# Substitutions in a nanobody designed against a Bacillus adhesin

Target, an adhesin from Bacillus (possibly a single domain): MVITESAKQMLTRIIKEQNADGIRFYFAGQGCCGPQLGITLDAPEADDEIKVINGIQVAFDKRILNMTTDVTLDQQGGQLALLGGGDNGCC

Starting nanobody, numbered sequentially along the chain: QVQLQESGGGLVQPGGSLRLSCAASGSIAGYLRLGWYRQAPGKQREQVATILGLEYTNYADSVKGRFTISRDNAKNTVYLQMNSLKPEDTAVYYCNASKNLFPPPEDQSWGQGTQVTVSS

Co-folded model of the target and the binder:
Amino acid sequence: MVITESAKQMLTRIIKEQNADGIRFYFAGQGCCGPQLGITLDAPEADDEIKVINGIQVAFDKRILNMTTDVTLDQQGGQLALLGGGDNGCC
Amino acid sequence: QVQLQESGGGLVQPGGSLRLSCAASGSIAGYLRLGWYRQAPGKQREQVATILGLEYTNYADSVKGRFTISRDNAKNTVYLQMNSLKPEDTAVYYCNASKNLFPPPEDQSWGQGTQVTVSS
Repeated sequence: MVITESAKQMLTRIIKEQNADGIRFYFAGQGCCGPQLGITLDAPEADDEIKVINGIQVAFDKRILNMTTDVTLDQQGGQLALLGGGDNGCC
Repeated sequence: QVQLQESGGGLVQPGGSLRLSCAASGSIAGYLRLGWYRQAPGKQREQVATILGLEYTNYADSVKGRFTISRDNAKNTVYLQMNSLKPEDTAVYYCNASKNLFPPPEDQSWGQGTQVTVSS
């Protein structure tokens, strides 16, 4: 997983505003294209895999960890974007 | 989940202004993603403006320079200031909130909507 410098700048400020330690990729339920994920500032859960990526502490729910392997977390026009992760034609 | 109620819609002439308000039933301080969406008849709902955290705003190209999103955590309210209104801005406007930075649709709270009509 890659976090761009522009995403790092945004995330660092939001993490500080909220007095958090990092971000968490969480399992958001089953969608029509497979597991869905979200990003929150909640503390890591006991079974999470924790990494430091571009200076950001990132916790991963094990159910979605494989979905994040080839993903780039970027900032586009003041919004977070998840880029990459392979090809699919679902939904 | 927080309950959201929009107000401030109405009928306005082209070139006019409206300020939409979205009152939350509880604290919005922990709501990381707040936004306004709109849906015109026969069209899909589209994003109009979002605010991520306290300061990261994003606007649809069609409203940049005319609309301003803001949040007032003390009043648990989100605003959309709409200036230089055009007939194509006619739609139902929905407030949206999530505690998450990148929420799926089911982790988002929606208001009931307020009608904005721009017509002479």

All structures and effects on binding were computed by a prediction model, not measured.

## Step 1: P104A

The CDR3 substitution P104A was predicted to be neutral. Proline had rested against the target's A28, whereas alanine made a backbone hydrogen bond to the target's Y26. One small contact may have compensated for the other. The starting design remained the running best.

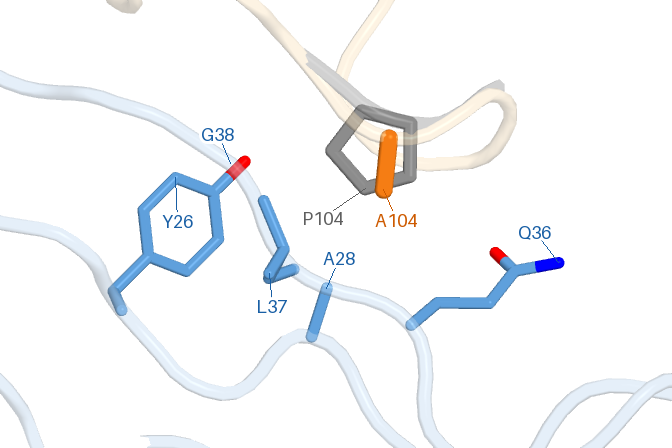
P104A, with the old side chain in gray, the new one in orange, and target residues including Y26, A28 and L37 in blue. Throughout, dashed lines are the polar contacts of just the one model drawn; a bond that most other predictions lack is treated as absent in the text.

## Step 2: L52F+L101V+P104R

L52F+L101V+P104R ranked far worse than the running best and was discarded. In the binder, L52 had touched target M10, P104 had touched target A28, and L101 had nestled among the target's hydrophobic I14, I39, L41 and L80. The variant could not be placed reliably on the target. Crowding by phenylalanine, a gap left by valine and the added charge were all possible causes.

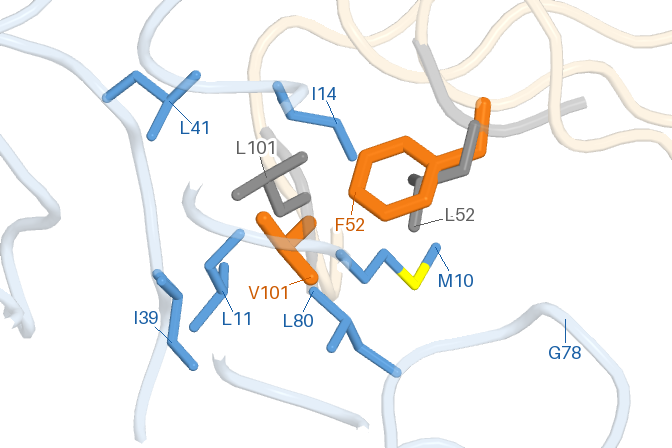
L101V and L52F beside target residues including M10, I14, I39 and L80.

## Step 3: Y56K

On its own, Y56K in CDR2 was predicted to be strongly deleterious, and it was dropped. The tyrosine had lain against M10 and R13 on a target helix, while the lysine variant gave no dependable binding geometry. A positive charge close to the target's R13 may have been unfavorable, although there were no new contacts to confirm this.

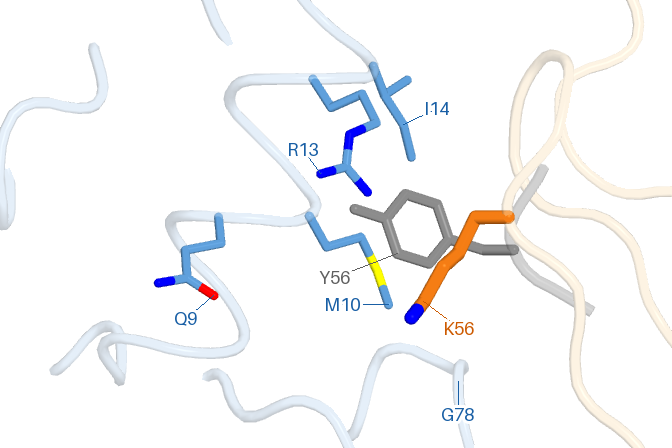
Y56K with nearby target residues, including M10, R13 and I14.

## Step 4: L32S+G53N+L101Y

The combination L32S+G53N+L101Y ranked much worse, leaving the running best unchanged. Binder L32 had contacted target Q18 and L41, binder G53 had grazed target E17, and binder L101 had occupied the hydrophobic patch around target I39. No trustworthy complex emerged afterward. Serine offered less nonpolar surface and the other two substitutions added bulk, but their effects could not be separated.

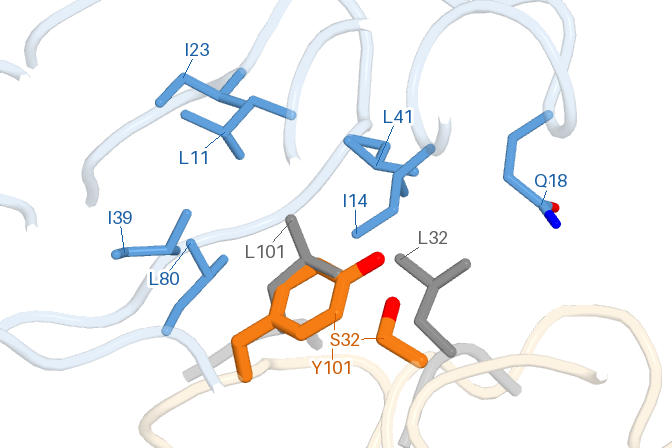
L101Y and L32S among target residues including Q18, I39, L41 and L80.

## Step 5: Y56I+N58D+F102D

Y56I+N58D+F102D was predicted to be deleterious and was not kept. Binder I56 touched target R13 and I14 instead of M10 and R13, and D58 lacked the asparagine's hydrogen bonds to target G77 and Q79. The salt bridge from binder E55 to target R13 also disappeared.

Binder D102 preserved the backbone pairing with target I39 but lost L80 and L82. A short, charged side chain probably suited those leucines poorly, though any of these losses could have contributed.

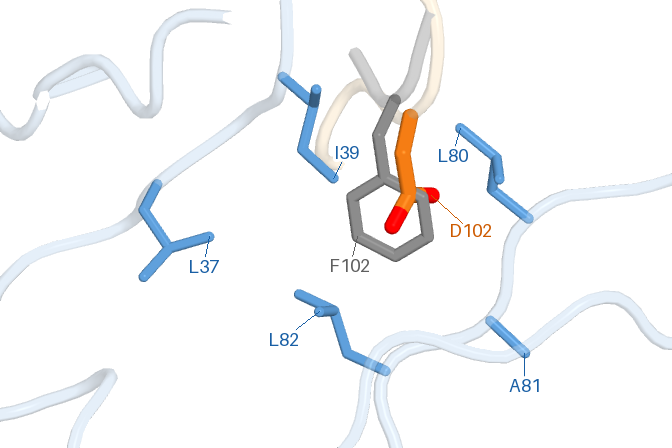
F102D facing target residues including I39, L80 and L82.

## Step 6: R33S+N100S+L101I

With R33S+N100S+L101I, the design ranked better and became the running best. Binder position 33 had no persistent target contact before or after. S100 stayed against target Y26 and replaced the asparagine's hydrogen bonds to Y26 and T40 with one to the backbone of target I39. I101 kept its own backbone pairing with I39 but touched less of the surrounding patch.

Elsewhere, binder F102 gained target A81, while L52 lost target M10 and N58 lost its bond to target G77. Serine may have helped CDR3 settle along the target strand, but no substitution was tested alone.

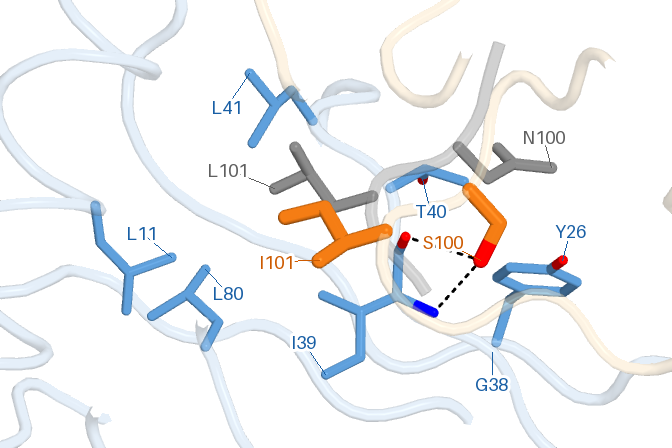
L101I and N100S alongside target residues including Y26, I39 and T40.

## Step 7: L52P+F102E+P104A

A strongly deleterious effect was predicted for L52P+F102E+P104A, which was set aside. Binder L52 had contacted target I14 and L80, F102 had covered target I39, L73, L80, A81 and L82, and P104 had met target A28. The new complex was too uncertain to interpret. Since P104A had been neutral in the starting design, the likelier causes were glutamate on a nonpolar surface or proline distorting CDR2.

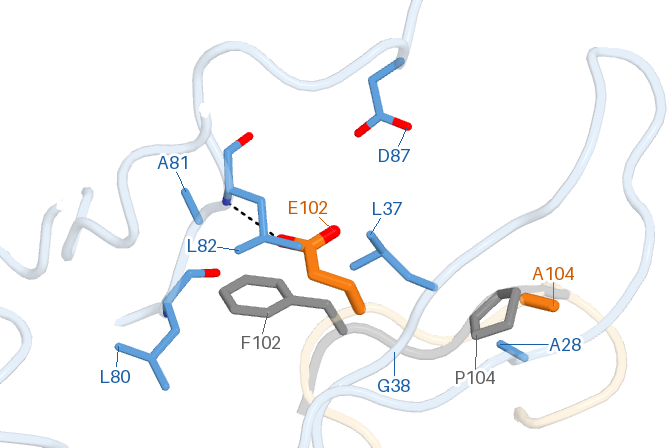
F102E and P104A near target residues including A28, L37, L80 and L82.

## Step 8: L54E+S100N+I101L

L54E+S100N+I101L ranked far worse and was rejected. Two of these substitutions restored starting residues: N100 again hydrogen-bonded to target Y26 and T40, in place of serine's bond to I39, and L101 reached target L80 as well as I39. E54 kept the leucine's contacts with target E17 but brought a negative charge beside it. That repulsion, the partial reversal of step 6, or both may have been responsible.

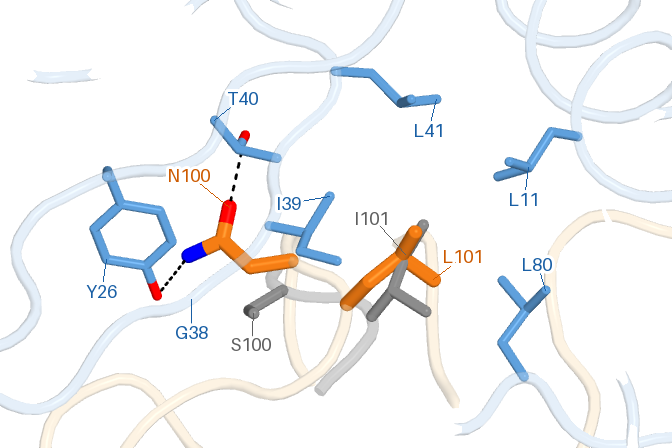
I101L and S100N with target residues including Y26, I39, T40 and L80.

## Step 9: N58F+F102A

The pair N58F+F102A was predicted to be deleterious, so the running best stood. F58 lay against target G77 and G78 without the asparagine's hydrogen bond to Q79. Of the broad target patch under binder F102, alanine retained only L80. New contacts with target Q36, G38 and T40 appeared elsewhere, while others vanished, including binder E55's salt bridge to target R13. Reduced hydrophobic coverage was a plausible cause, though not an isolated one.

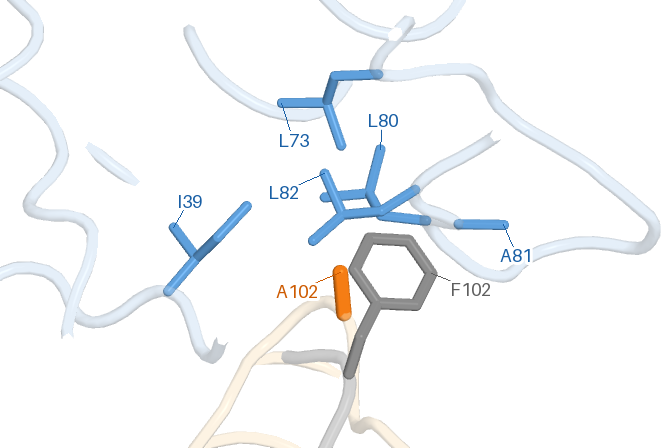
F102A opposite target residues I39, L73, L80, A81 and L82.

## Step 10: G30P

G30P in CDR1 left the ranking essentially unchanged and was not adopted. Glycine and proline each only brushed the target's Q18. These residues differ greatly in backbone freedom, so the result suggested that this edge of the interface tolerated a stiffer loop without profiting from it.

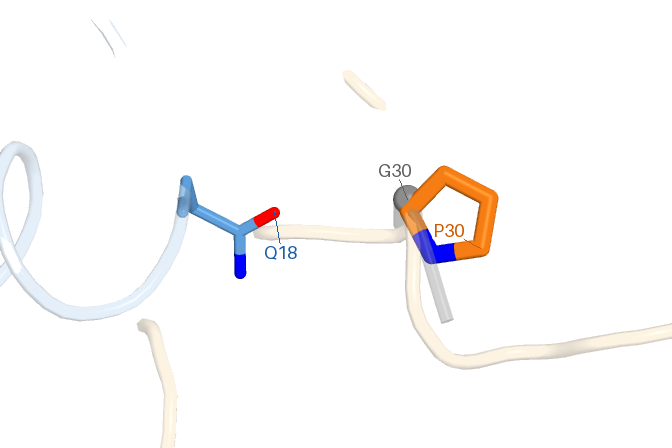
G30P next to target residue Q18.

## Step 11: L54S

The prediction for L54S was neutral, and leucine stayed in the running best. Both residues made a backbone hydrogen bond to target E17, and serine replaced the leucine's packing with a further hydrogen bond to that glutamate. A polar bond at an exposed site competes with water, which may explain why the exchange brought no gain.

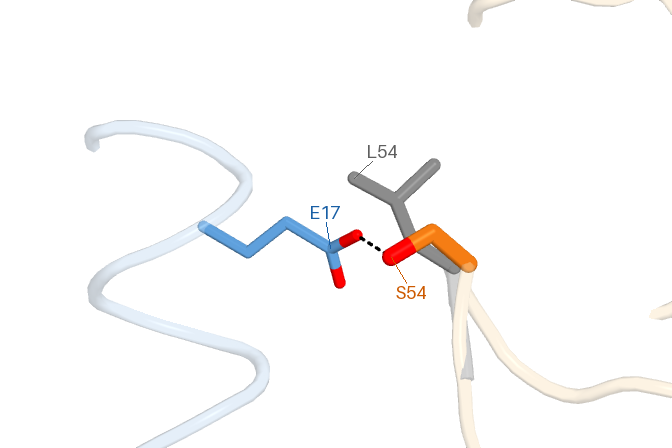
L54S beside target residue E17.

## Step 12: G30A+L32W

G30A+L32W ranked far below the running best and was discarded. A30 lost the glycine's glancing contact with target Q18, while W32 touched target Q18 and L41 just as leucine had. Binder L52 also lost target L80. These modest changes did not explain so large a drop. Because position 30 had tolerated proline, the bulk of tryptophan was the more likely problem.

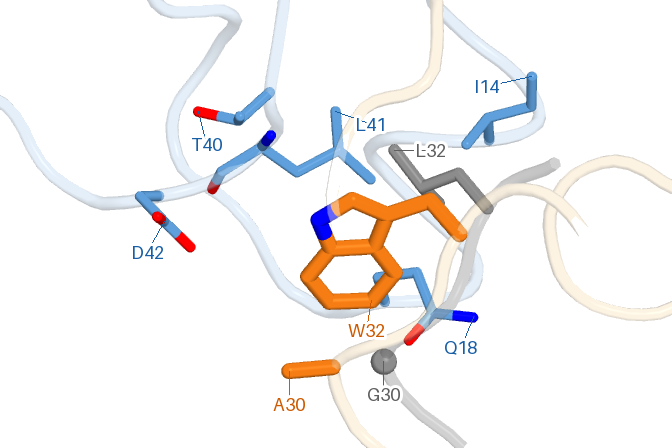
L32W and G30A with target residues including Q18 and L41.

## Step 13: L54M+N58S

Together, L54M+N58S were predicted to be neutral, and neither was carried forward. Methionine reproduced the leucine's packing and backbone hydrogen bond with target E17. S58 still touched target Q79 but no longer hydrogen-bonded to it, suggesting that this bond was dispensable and that its loss alone had probably not caused the decline in step 9.

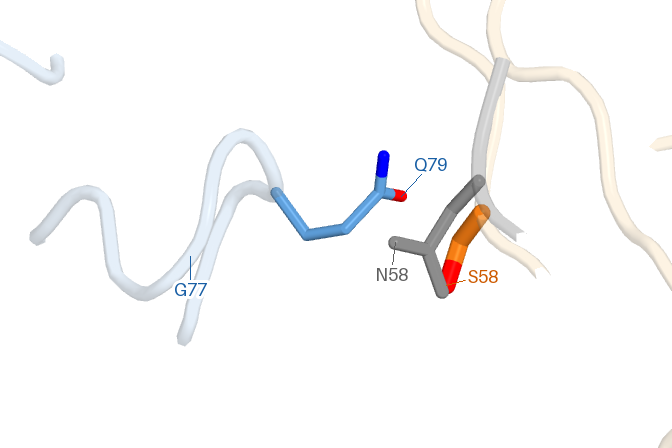
N58S near target residues G77 and Q79.

## Step 14: N58R+F102Y

N58R+F102Y was predicted to be beneficial, and both substitutions entered the running best. R58 gave up the hydrogen bond to target Q79 and lay along G77 and Q79. Y102 kept target I39, L80 and L82, exchanged L73 and A81 for L37, and paired its backbone with that of I39.

Binder Q47 and T50 also gained hydrogen bonds to target Q79, and L52 regained target M10. Unlike the earlier replacements at 102, tyrosine preserved an aromatic ring, which probably suited the nonpolar surface. The gain could not be assigned to either substitution alone.

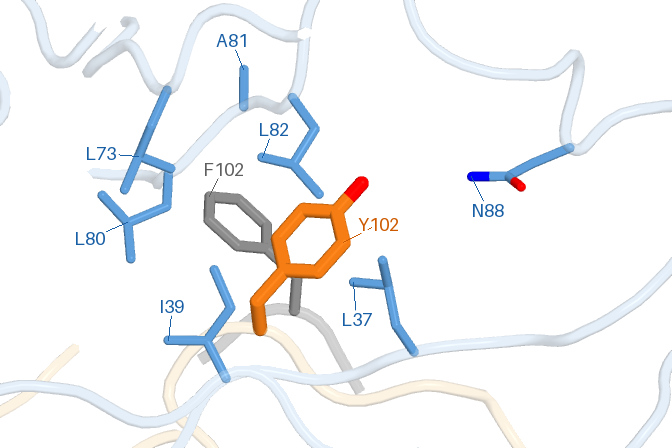
F102Y against target residues including L37, I39, L80 and L82.

## Step 15: Y56W+I101V

The Y56W+I101V variant ranked much worse and was not retained. Binder Y56 had contacted target M10, R13 and I14, and I101 by now reached target I39, L41 and L80. No reliable arrangement was found after the change. Tryptophan may have crowded the helix, or valine may have underfilled the patch. Both designs containing V101 fared badly, but each carried other substitutions.

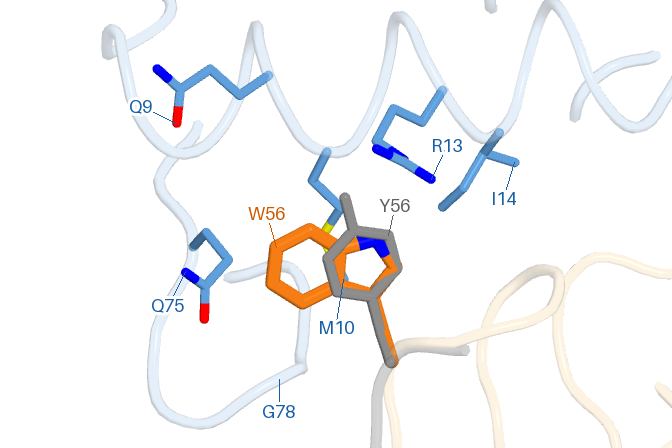
Y56W beside target residues including M10, R13 and I14.

## Step 16: Y56P

The single substitution Y56P ranked better and was taken into the running best. Proline made no lasting target contact, giving up the tyrosine's packing on M10, R13 and I14. Its binder neighbors engaged instead: T57 met target M10 and hydrogen-bonded to the backbone of G78, and L52 made a backbone hydrogen bond to target R13.

Binder Q47 and T50 lost their bonds to target Q79, and L52 lost target I14. Proline restricts the backbone, so the benefit probably came from reshaping or repositioning CDR2.

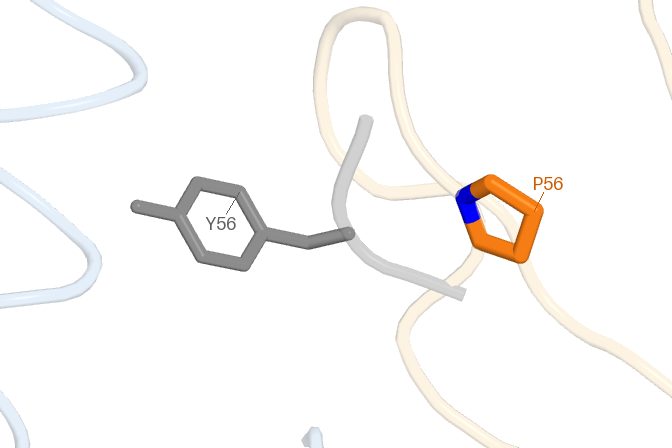
Y56P, with the old binder laid onto the new pose and no target residue close enough to be drawn.

## Step 17: L54H+S100L

L54H+S100L was predicted to be strongly deleterious, and the running best was unchanged. H54 maintained the leucine's contacts with target E17. L100 touched target Y26 and T40 but lost the serine's hydrogen bonds to Y26 and the I39 backbone. Among other shifts, binder R58 lost target Q79, and Y102 lost target L37 while recovering a backbone bond to I39. Given the earlier tolerance at 54, losing the small polar residue at 100 was the likelier cause, although histidine was not ruled out.

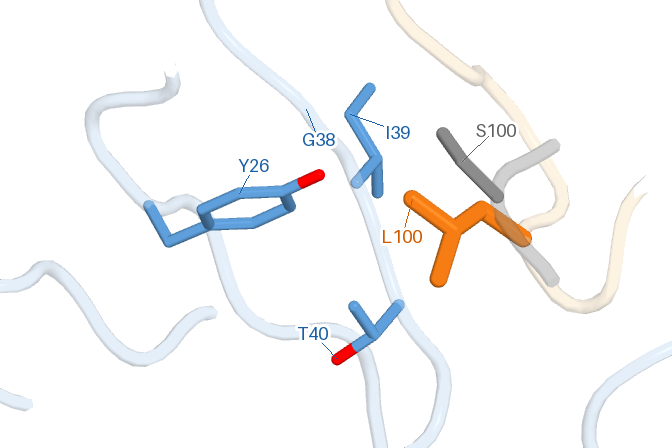
S100L with target residues Y26, G38, I39 and T40.

## The final design and what the target wants

The overall best was the design from step 16, carrying R33S+Y56P+N58R+N100S+L101I+F102Y. It ranked far better than the starting nanobody, and its interface was predicted with confidence.

Final sequence: QVQLQESGGGLVQPGGSLRLSCAASGSIAGYLSLGWYRQAPGKQREQVATILGLEPTRYADSVKGRFTISRDNAKNTVYLQMNSLKPEDTAVYYCNASKSIYPPPEDQSWGQGTQVTVSS

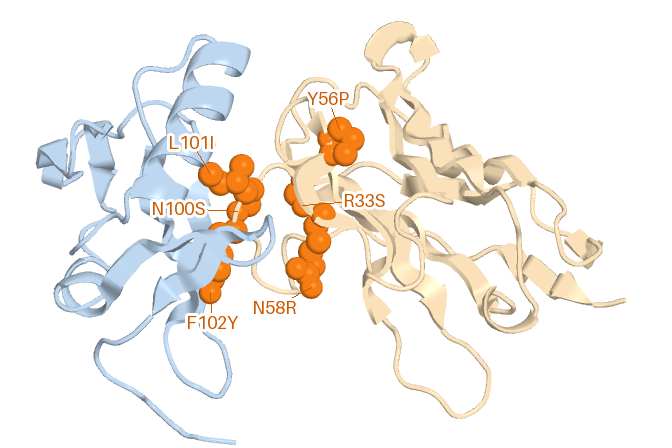
The whole final complex, with the target in pale blue, the binder in pale orange, and side chains that differ from the start as orange spheres.

The predictions favored a CDR3 lying along the target strand around I39. At binder position 100, a small polar serine bonded to target Y26 and the I39 backbone. At 101, isoleucine combined backbone pairing with coverage of target I39, L41 and L80. At 102, an aromatic ring covered target L37, I39, L80 and L82. Binder D107 added a hydrogen bond to target Y26 but was never varied. The preferences at 100 to 102 were inferred from grouped substitutions.

In CDR2, the predictions favored proline at 56, with L52 against the target helix and T57 and R58 bonding to the backbone of the target's G77–G78 loop. In CDR1, the best designs kept a medium-sized hydrophobic leucine at 32, against target Q18 and L41. Binder positions 30, 54 and 104 each tolerated some change without improvement.

The clearest thing to avoid was lysine at binder position 56, which was tested alone. In combinations, the predictions also disfavored acidic or very small residues at 102, valine or tyrosine at 101, leucine at 100, serine or tryptophan at 32, phenylalanine or proline at 52, and glutamate at 54 beside the target's E17.